Minibinder design against a rubrerythrin diiron-binding domain

The target is a rubrerythrin diiron-binding domain-containing protein from Magnetococcaceae.

Target sequence: MNTVTAILKQALAHEAKGTAIYEKAAEITTHDDSRMLFLELAQMEDGHATQLIEQAAKSFKDINAAELKKFVDEEEGKPAPEAIVAEMADGEMRDVLNAALRFEKEAIDHYNNLLGAVESDDLKRLCQTLLKEEQGHVKQIERTLMSLDMPDEERPDL

Starting binder sequence: QKSLVLLMQLRRFGGNPWAVLDYFLDAIDFFSDKIREDLRRLESGDLSPGERERIRERIERHHMYIRFFQEEVRYAREAIRAQ

The predicted pose of the binder on its target:
């Protein structure tokens, strides 16, 4: 397995774990609004995995898209990581988003370390793309937490 | 398309993106008014240093909320244009 494929599989496994995390959150929450949002987030994570496979197949030689799609499907079938599920508690929106935020920040740390270790320009560009994608996920989560954290006495009245 | 806050507000407003846009614009106006009130308090002059610092912190926080809703306005307008 070449280095590009190894990095891609790590990224795809992370996206698949994100899907599993949000699907588990949808299963355990008792709030209908939260459940629908978590299912939408799961679909977005799975869509990011599909987009990554398509982009990689266009950008690098010797990428087997069918093998990568099979790998994603297998990873999505695995249970969400137990430590993250414990952090989600009863599936309340704040708890789920905080658990997801930690999960995404771990990927950012990983890609920063990998960016410092890889030597080829193509690998650096791939790591930078993956880093930017995960930073986007973090920003989305942080913005939502900011909305939830506004004190009630400071919320605009409709 | 990637704003969770937009999606949450769409659900609360029955899927109406124009109503969500109005809510975000009203939030900006609301916090703008609060900042103006706090600026007047700072100018009136009868505050302890501790009271002044708390008001300055609140102004900064309300500016942060305005920037937050300004970005959500962009998301809402993009969603409307994509229809």
């Amino acid at each position: 397995m070449n280095t590009v494929t190894a990095i891609l599989k790590q990224a795809l496994a992370h996206e698949a774990k994100g899907t599993a995390i949000y699907e588990k959150a949808a299963e355990i929450t008792t709030h209908d609004d939260s459940r629908m949002l978590f299912l939408e987030l799961a679909q977005m994570e799975d869509g990011h995995a599909t987009q990554l496979i398509e982009q990689a197949a266009k950008s690098f030689k010797d990428i087997n898209a069918a093998e990568l799609k099979k790998f994603v499907d297998e990873e999505e079938g695995k249970p969400a990581p137990e430590a993250i599920v414990a952090e989600m508690a009863d599936g309340e929106m704040r708890d789920v988003l905080n658990a997801a935020l930690r999960f995404e920040k771990e990927a950012i740390d990983h890609y920063n370390n990998l960016l410092g270790a890889v030597e080829s320009d193509d690998l650096k560009r791939l790591c930078q793309t993956l880093l930017k994608e995960e930073q986007g996920h973090v920003k989305q989560i942080e913005r939502t937490l900011m909305s939830l954290d506004m004190p009630d006495e400071e919320r605009p009245d409709l | 398309q990637k704003s969770l806050v937009l999606l949450m507000q769409l659900r609360r407003f029955g899927g109406n993106p124009w109503a969500v846009l109005d809510y975000f614009l009203d939030a900006i106006d609301f916090f703008s008014d609060k900042i103006r009130e706090d600026l007047r308090r700072l100018e009136s002059g009868d505050l302890s240093p501790g009271e002044r610092e708390r008001i300055r912190e609140r102004i900064e926080r309300h500016h942060m909320y305005i920037r937050f809703f300004q970005e959500e306005v962009r998301y809402a307008r993009e969603a409307i244009r994509a229809q």

All structures and outcomes here come from computational prediction, not from an assay.

Trial 1 swaps V to E at position 5 and M to D at position 64, for a large predicted loss. In the parent, here the starting binder, V5 on helix 1 rests on target T144 and M64 on helix 3 on target M146. The variant cannot be placed reliably, perhaps because burying acids at these uncharged contacts is costly.

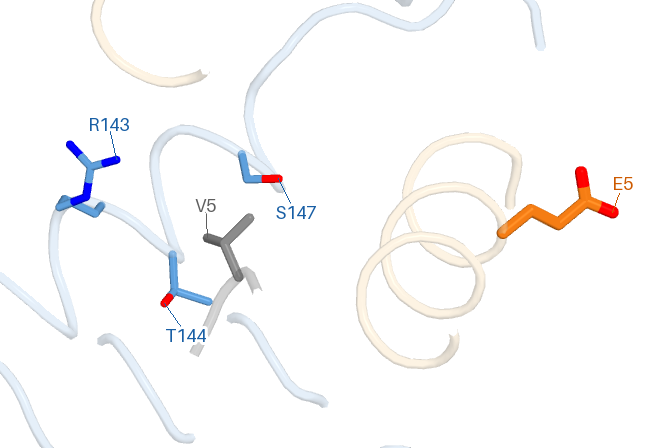
V to E at position 5, laid onto the parent's pose near target R143, T144 and S147, with the old side chain gray, the new one orange and target residues blue. Throughout, dashed lines are the polar contacts of just the one model drawn; the text follows the consensus of the predictions, so the two can differ.

Trial 2, K to E at position 2 and E to I at position 72, is predicted to destabilize the complex greatly. The parent's K2, in the N-terminal loop, touches target M44 and Q140, while E72 on helix 3 forms a salt bridge with target R143. The new binding mode is uncertain, but isoleucine cannot supply that bridge.

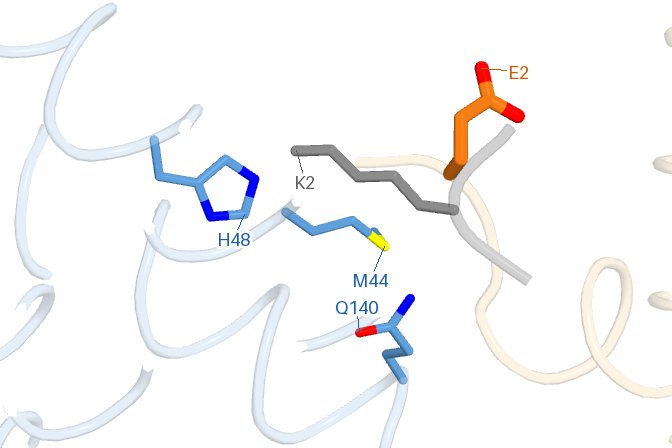
K to E at position 2, laid onto the parent's pose near target M44, H48 and Q140.

Trial 3 changes helix 3 with M to L at position 64, F to L at position 68 and E to L at position 72. The predicted loss is large, and no dependable pose emerges. The parent's F68 lies against target R143, M146, S147 and M150. Leucine probably covers less of that patch, and the salt bridge from position 72 is again ruled out.

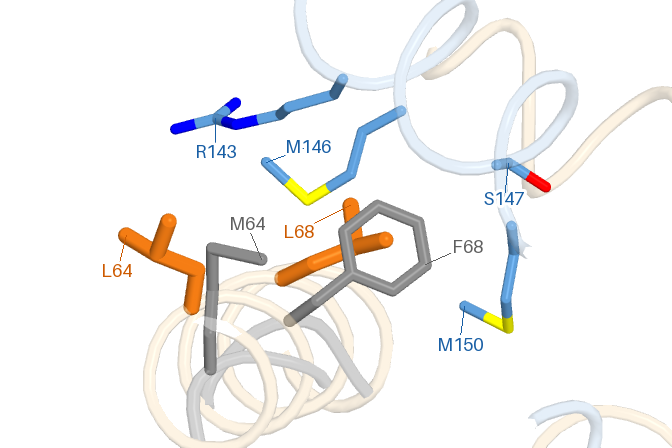
F to L at position 68 and M to L at position 64, with target R143, M146, S147 and M150.

Trial 4 combines K to G at position 2, L to N at position 7 and R to E at position 11, and is predicted to destabilize the complex severely. On the parent's helix 1, L7 meets target L37 and E40, and R11 pairs with target D33. The variant's placement is unclear, though an acid at position 11 could repel D33.

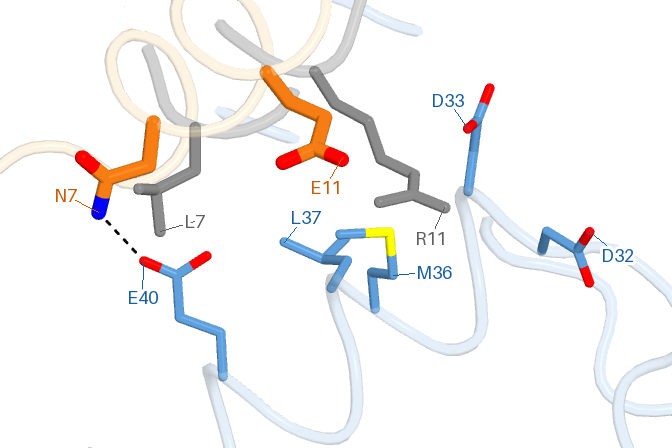
R to E at position 11 and L to N at position 7, with target D32, D33, M36, L37 and E40.

In trial 5, L to D at position 4 and V to L at position 5 give a large predicted loss. The parent's L4, on helix 1, nestles among target L37, L41, Q140 and T144. Aspartate likely suits this partly hydrophobic site poorly, but without a trustworthy pose or separate swaps the cause stays open.

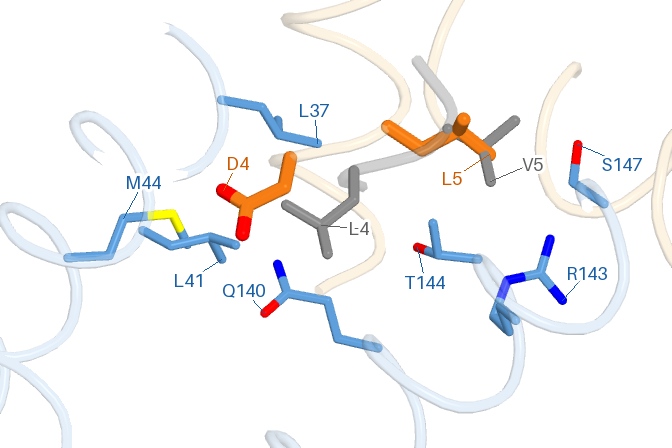
L to D at position 4 and V to L at position 5, laid onto the parent's pose near target L37, L41, M44, Q140, R143, T144 and S147.

Trial 6, L to N at position 4 and F to Q at position 13, is a predicted loss, also without a reliable pose. The parent's F13, on helix 1, only grazes target L158, so suspicion again falls on a polar residue at position 4.

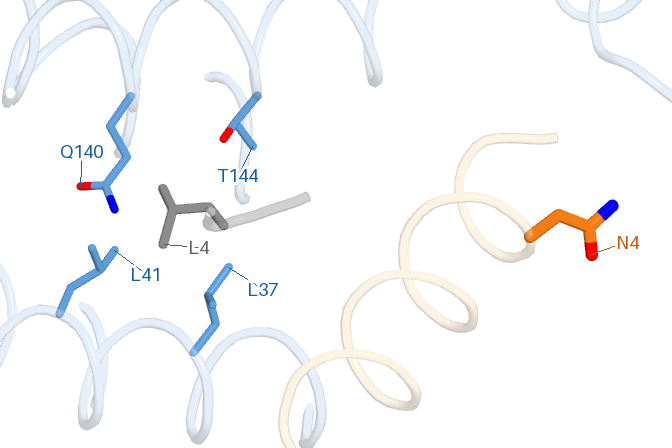
L to N at position 4, laid onto the parent's pose near target L37, L41, Q140 and T144.

Trial 7 makes one swap, L to F at position 4, which is predicted to stabilize the complex. The ring keeps target L41 and Q140 and trades L37 and T144 for M44 and I141. The backbone of F4 hydrogen bonds to target Q140, as does binder Y75. A larger hydrophobic side chain seems to fill this site better, and the variant becomes the parent.

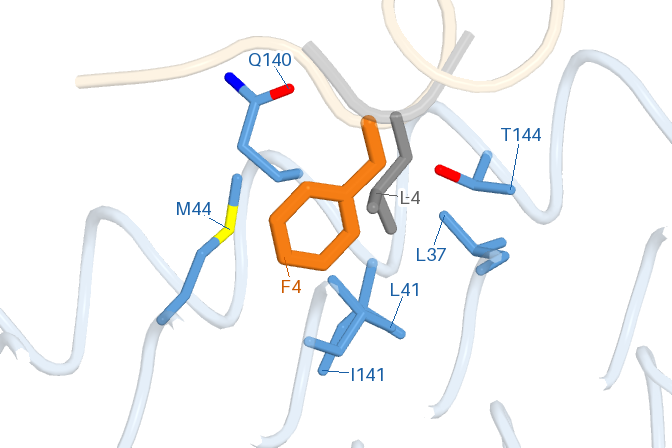
L to F at position 4, with target L37, L41, M44, Q140, I141 and T144.

Trial 8 pairs K to Q at position 2 with R to H at position 11, for a predicted gain. Binder Q2 stays on target M44. In this parent R11 touches only target M36, whereas H11 also reaches D33, perhaps because a compact ring sits better there. Both swaps carry forward, their separate effects unknown.

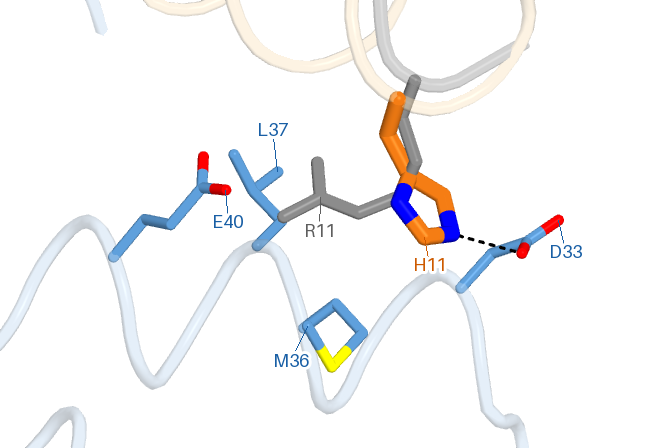
R to H at position 11, with target D33, M36, L37 and E40.

Trial 9 swaps L to V at position 7, A to W at position 27, F to W at position 31 and M to V at position 64. Predicted stability is about unchanged. Binder V7 touches target E40, and the helix 2 tryptophans spread over target P151 and E154 to P156. However, V64 hardly reaches target M146, and binder R61 and Y65 lose their polar bonds to target E154. These effects may cancel, and the parent stays.

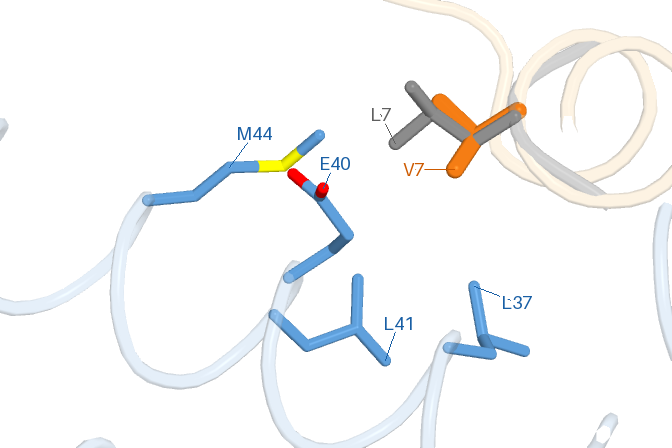
L to V at position 7, with target L37, E40, L41 and M44.

Trial 10, M to L at position 8, W to E at position 18 and F to W at position 31, is predicted to stabilize the complex. On helix 1, L8 keeps target L37 and adds M93, a plausible hydrophobic benefit. Binder W31 shifts from target E154 and P156 to P151, while position 18 on helix 2 stays off the interface. The polar bonds to target E154 disappear again, yet this is the new parent.

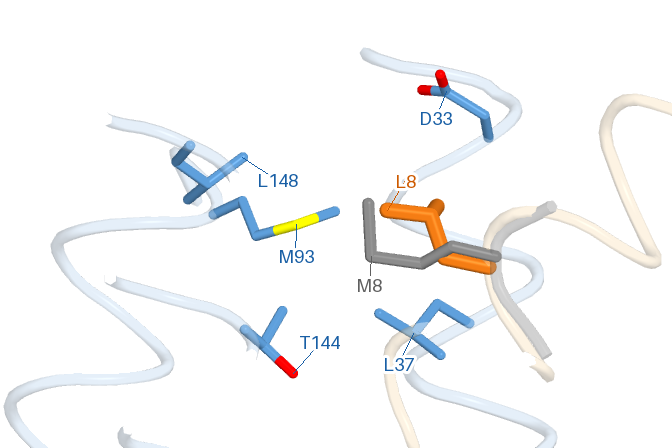
M to L at position 8, with target D33, L37, M93, T144 and L148.

In trial 11, W to S at position 31 and F to Y at position 69 bring a predicted gain, and both are kept. Binder S31 gives up target P151, while Y69 on helix 3 holds target M150 as phenylalanine did. Binder R12 and D26 now reach target L158. The contacts do not single out a cause, but bulk at position 31 appears dispensable.

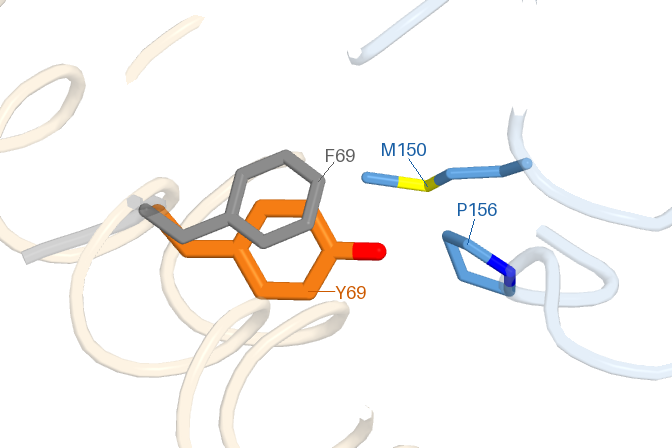
F to Y at position 69, with target M150 and P156.

Trial 12 swaps L to P at position 7, Y to I at position 23, A to S at position 27 and E to Q at position 72. The predicted loss is large, and the binder docks differently. Position 7 leaves target L37, positions 23 and 27 on helix 2 leave target L158 and P156, and S27 hydrogen bonds to target Q43 instead. Proline may distort helix 1, and Q72 lacks the salt bridge to target R143.

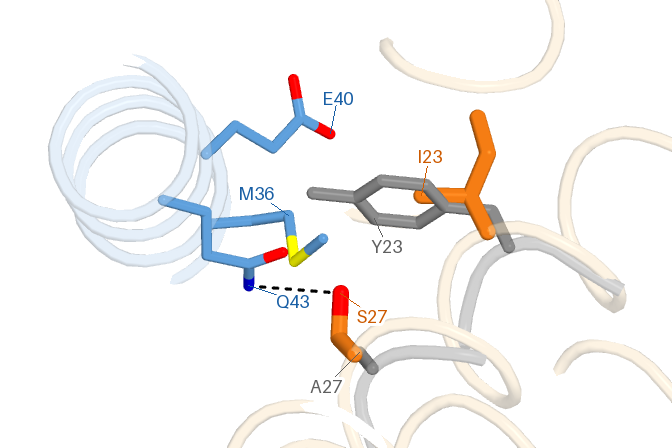
A to S at position 27 and Y to I at position 23, with the old binder laid onto the new pose near target M36, E40 and Q43.

Trial 13 combines F to M at position 4, Y to K at position 65, F to L at position 68 and E to L at position 71. It is predicted to destabilize the complex greatly, leaving the pose unresolved. On the parent's helix 3, Y65 covers target M146 and M150 and bonds to E154, while E71 pairs with target K139 and R143. Removing aromatic rings and an acid together probably strips away too much.

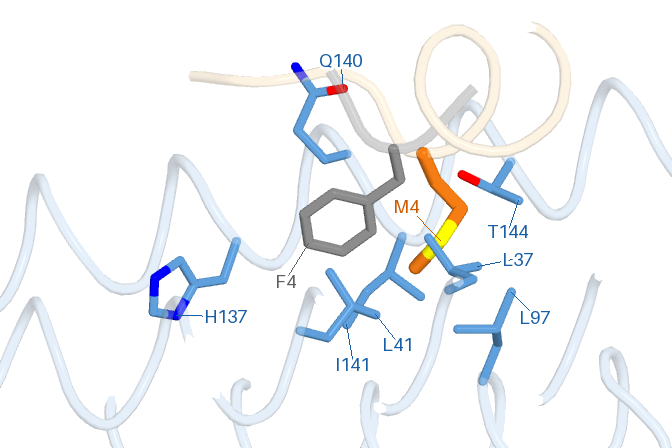
F to M at position 4, laid onto the parent's pose near target L37, L41, L97, H137, Q140, I141 and T144.

Trial 14 swaps Q to A at position 9, F to L at position 13, F to Y at position 24 and A to Y at position 79, giving a predicted gain. None of these positions holds a steady contact in the parent. Now L13 rests on target L158 and A9 brushes it, while binder R12 loses its hydrogen bond there and D26 its contact. Binder Y24 and Y79, on helices 2 and 3, stay clear of the target. Hydrophobic contact with L158 may help, and all four swaps carry forward.

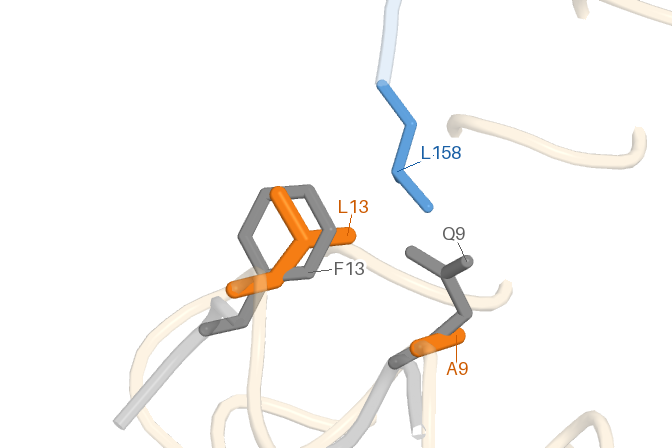
F to L at position 13 and Q to A at position 9, with target L158.

Trial 15, H to W at position 11, is predicted to be roughly neutral. The larger ring keeps target D33 and M36 and adds D32, while binder Q1 loses a hydrogen bond to target G136. Extra bulk seems tolerated but unrewarded, so the parent stays.

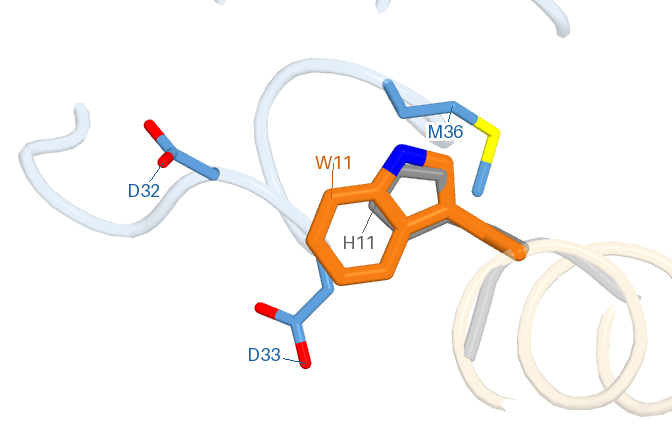
H to W at position 11, with target D32, D33 and M36.

In trial 16, Y to H at position 69 and Y to R at position 75, both on helix 3, produce a large predicted loss. The parent's tyrosines lie on target M150 and bond to target Q140, respectively. The variant has no convincing pose. Histidine is less hydrophobic, and arginine may be unwelcome near target K139 and R143.

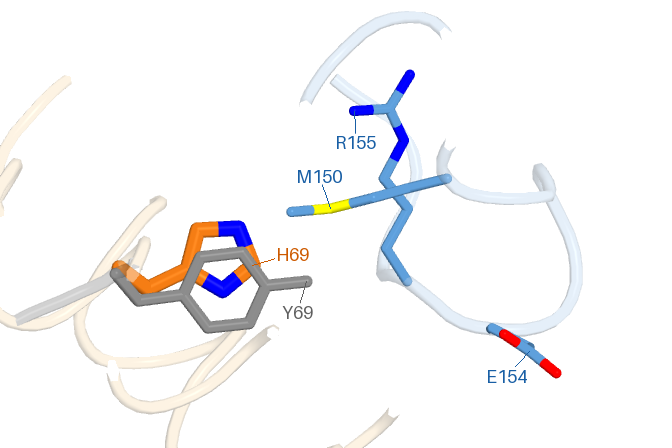
Y to H at position 69, laid onto the parent's pose near target M150, E154 and R155.

Trial 17 swaps Q to D at position 1, S to A at position 3, A to N at position 27 and R to D at position 58. It is predicted to destabilize the complex. In the N-terminal loop, D1 loses target G136 and Q140, while position 3 still skims Q140. Binder N27 moves from target P156 to R155, and Y23 loses its hydrogen bond to P156. On helix 3, D58 drops a faint contact with target E154. Any of these losses could contribute.

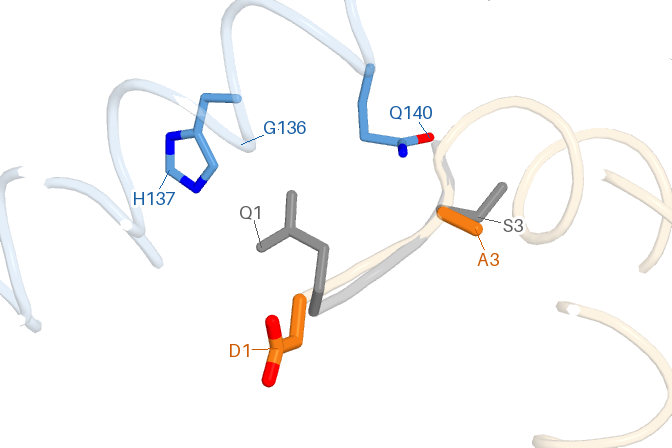
Q to D at position 1 and S to A at position 3, with target G136, H137 and Q140.

The best design overall is the trial 14 variant, a large predicted gain over the start with a confidently modelled interface.

Final binder sequence: QQSFVLLLALHRLGGNPEAVLDYYLDAIDFSSDKIREDLRRLESGDLSPGERERIRERIERHHMYIRFYQEEVRYAREYIRAQ

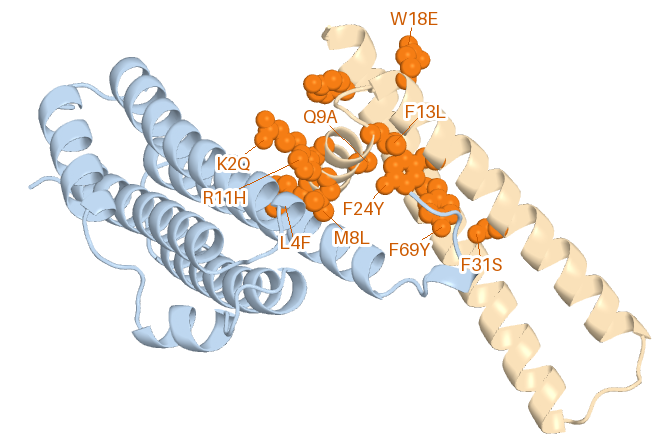
The whole final complex, with the target pale blue, the binder pale orange and side chains that differ from the start as orange spheres.

The predictions favor a large hydrophobic residue at binder position 4, against target L41, M44 and I141. Phenylalanine there is the only gain traced to a single swap. The other preferences are inferred mostly from combined swaps. On helix 1, leucines at positions 7, 8 and 13 suit target L37, M93 and L158, and position 11 accepts histidine or tryptophan. On helix 3, aromatics at positions 65, 68 and 69 cover the patch around target M150, E72 pairs with target R143, and Y75 bonds to target Q140. Binder Y23, A27 and F30 hold the target's tail around P156.

The predictions disfavor designs with polar residues at position 4, acids at positions 5, 11 or 64, proline in helix 1, leucine at position 68, or no acid at position 72.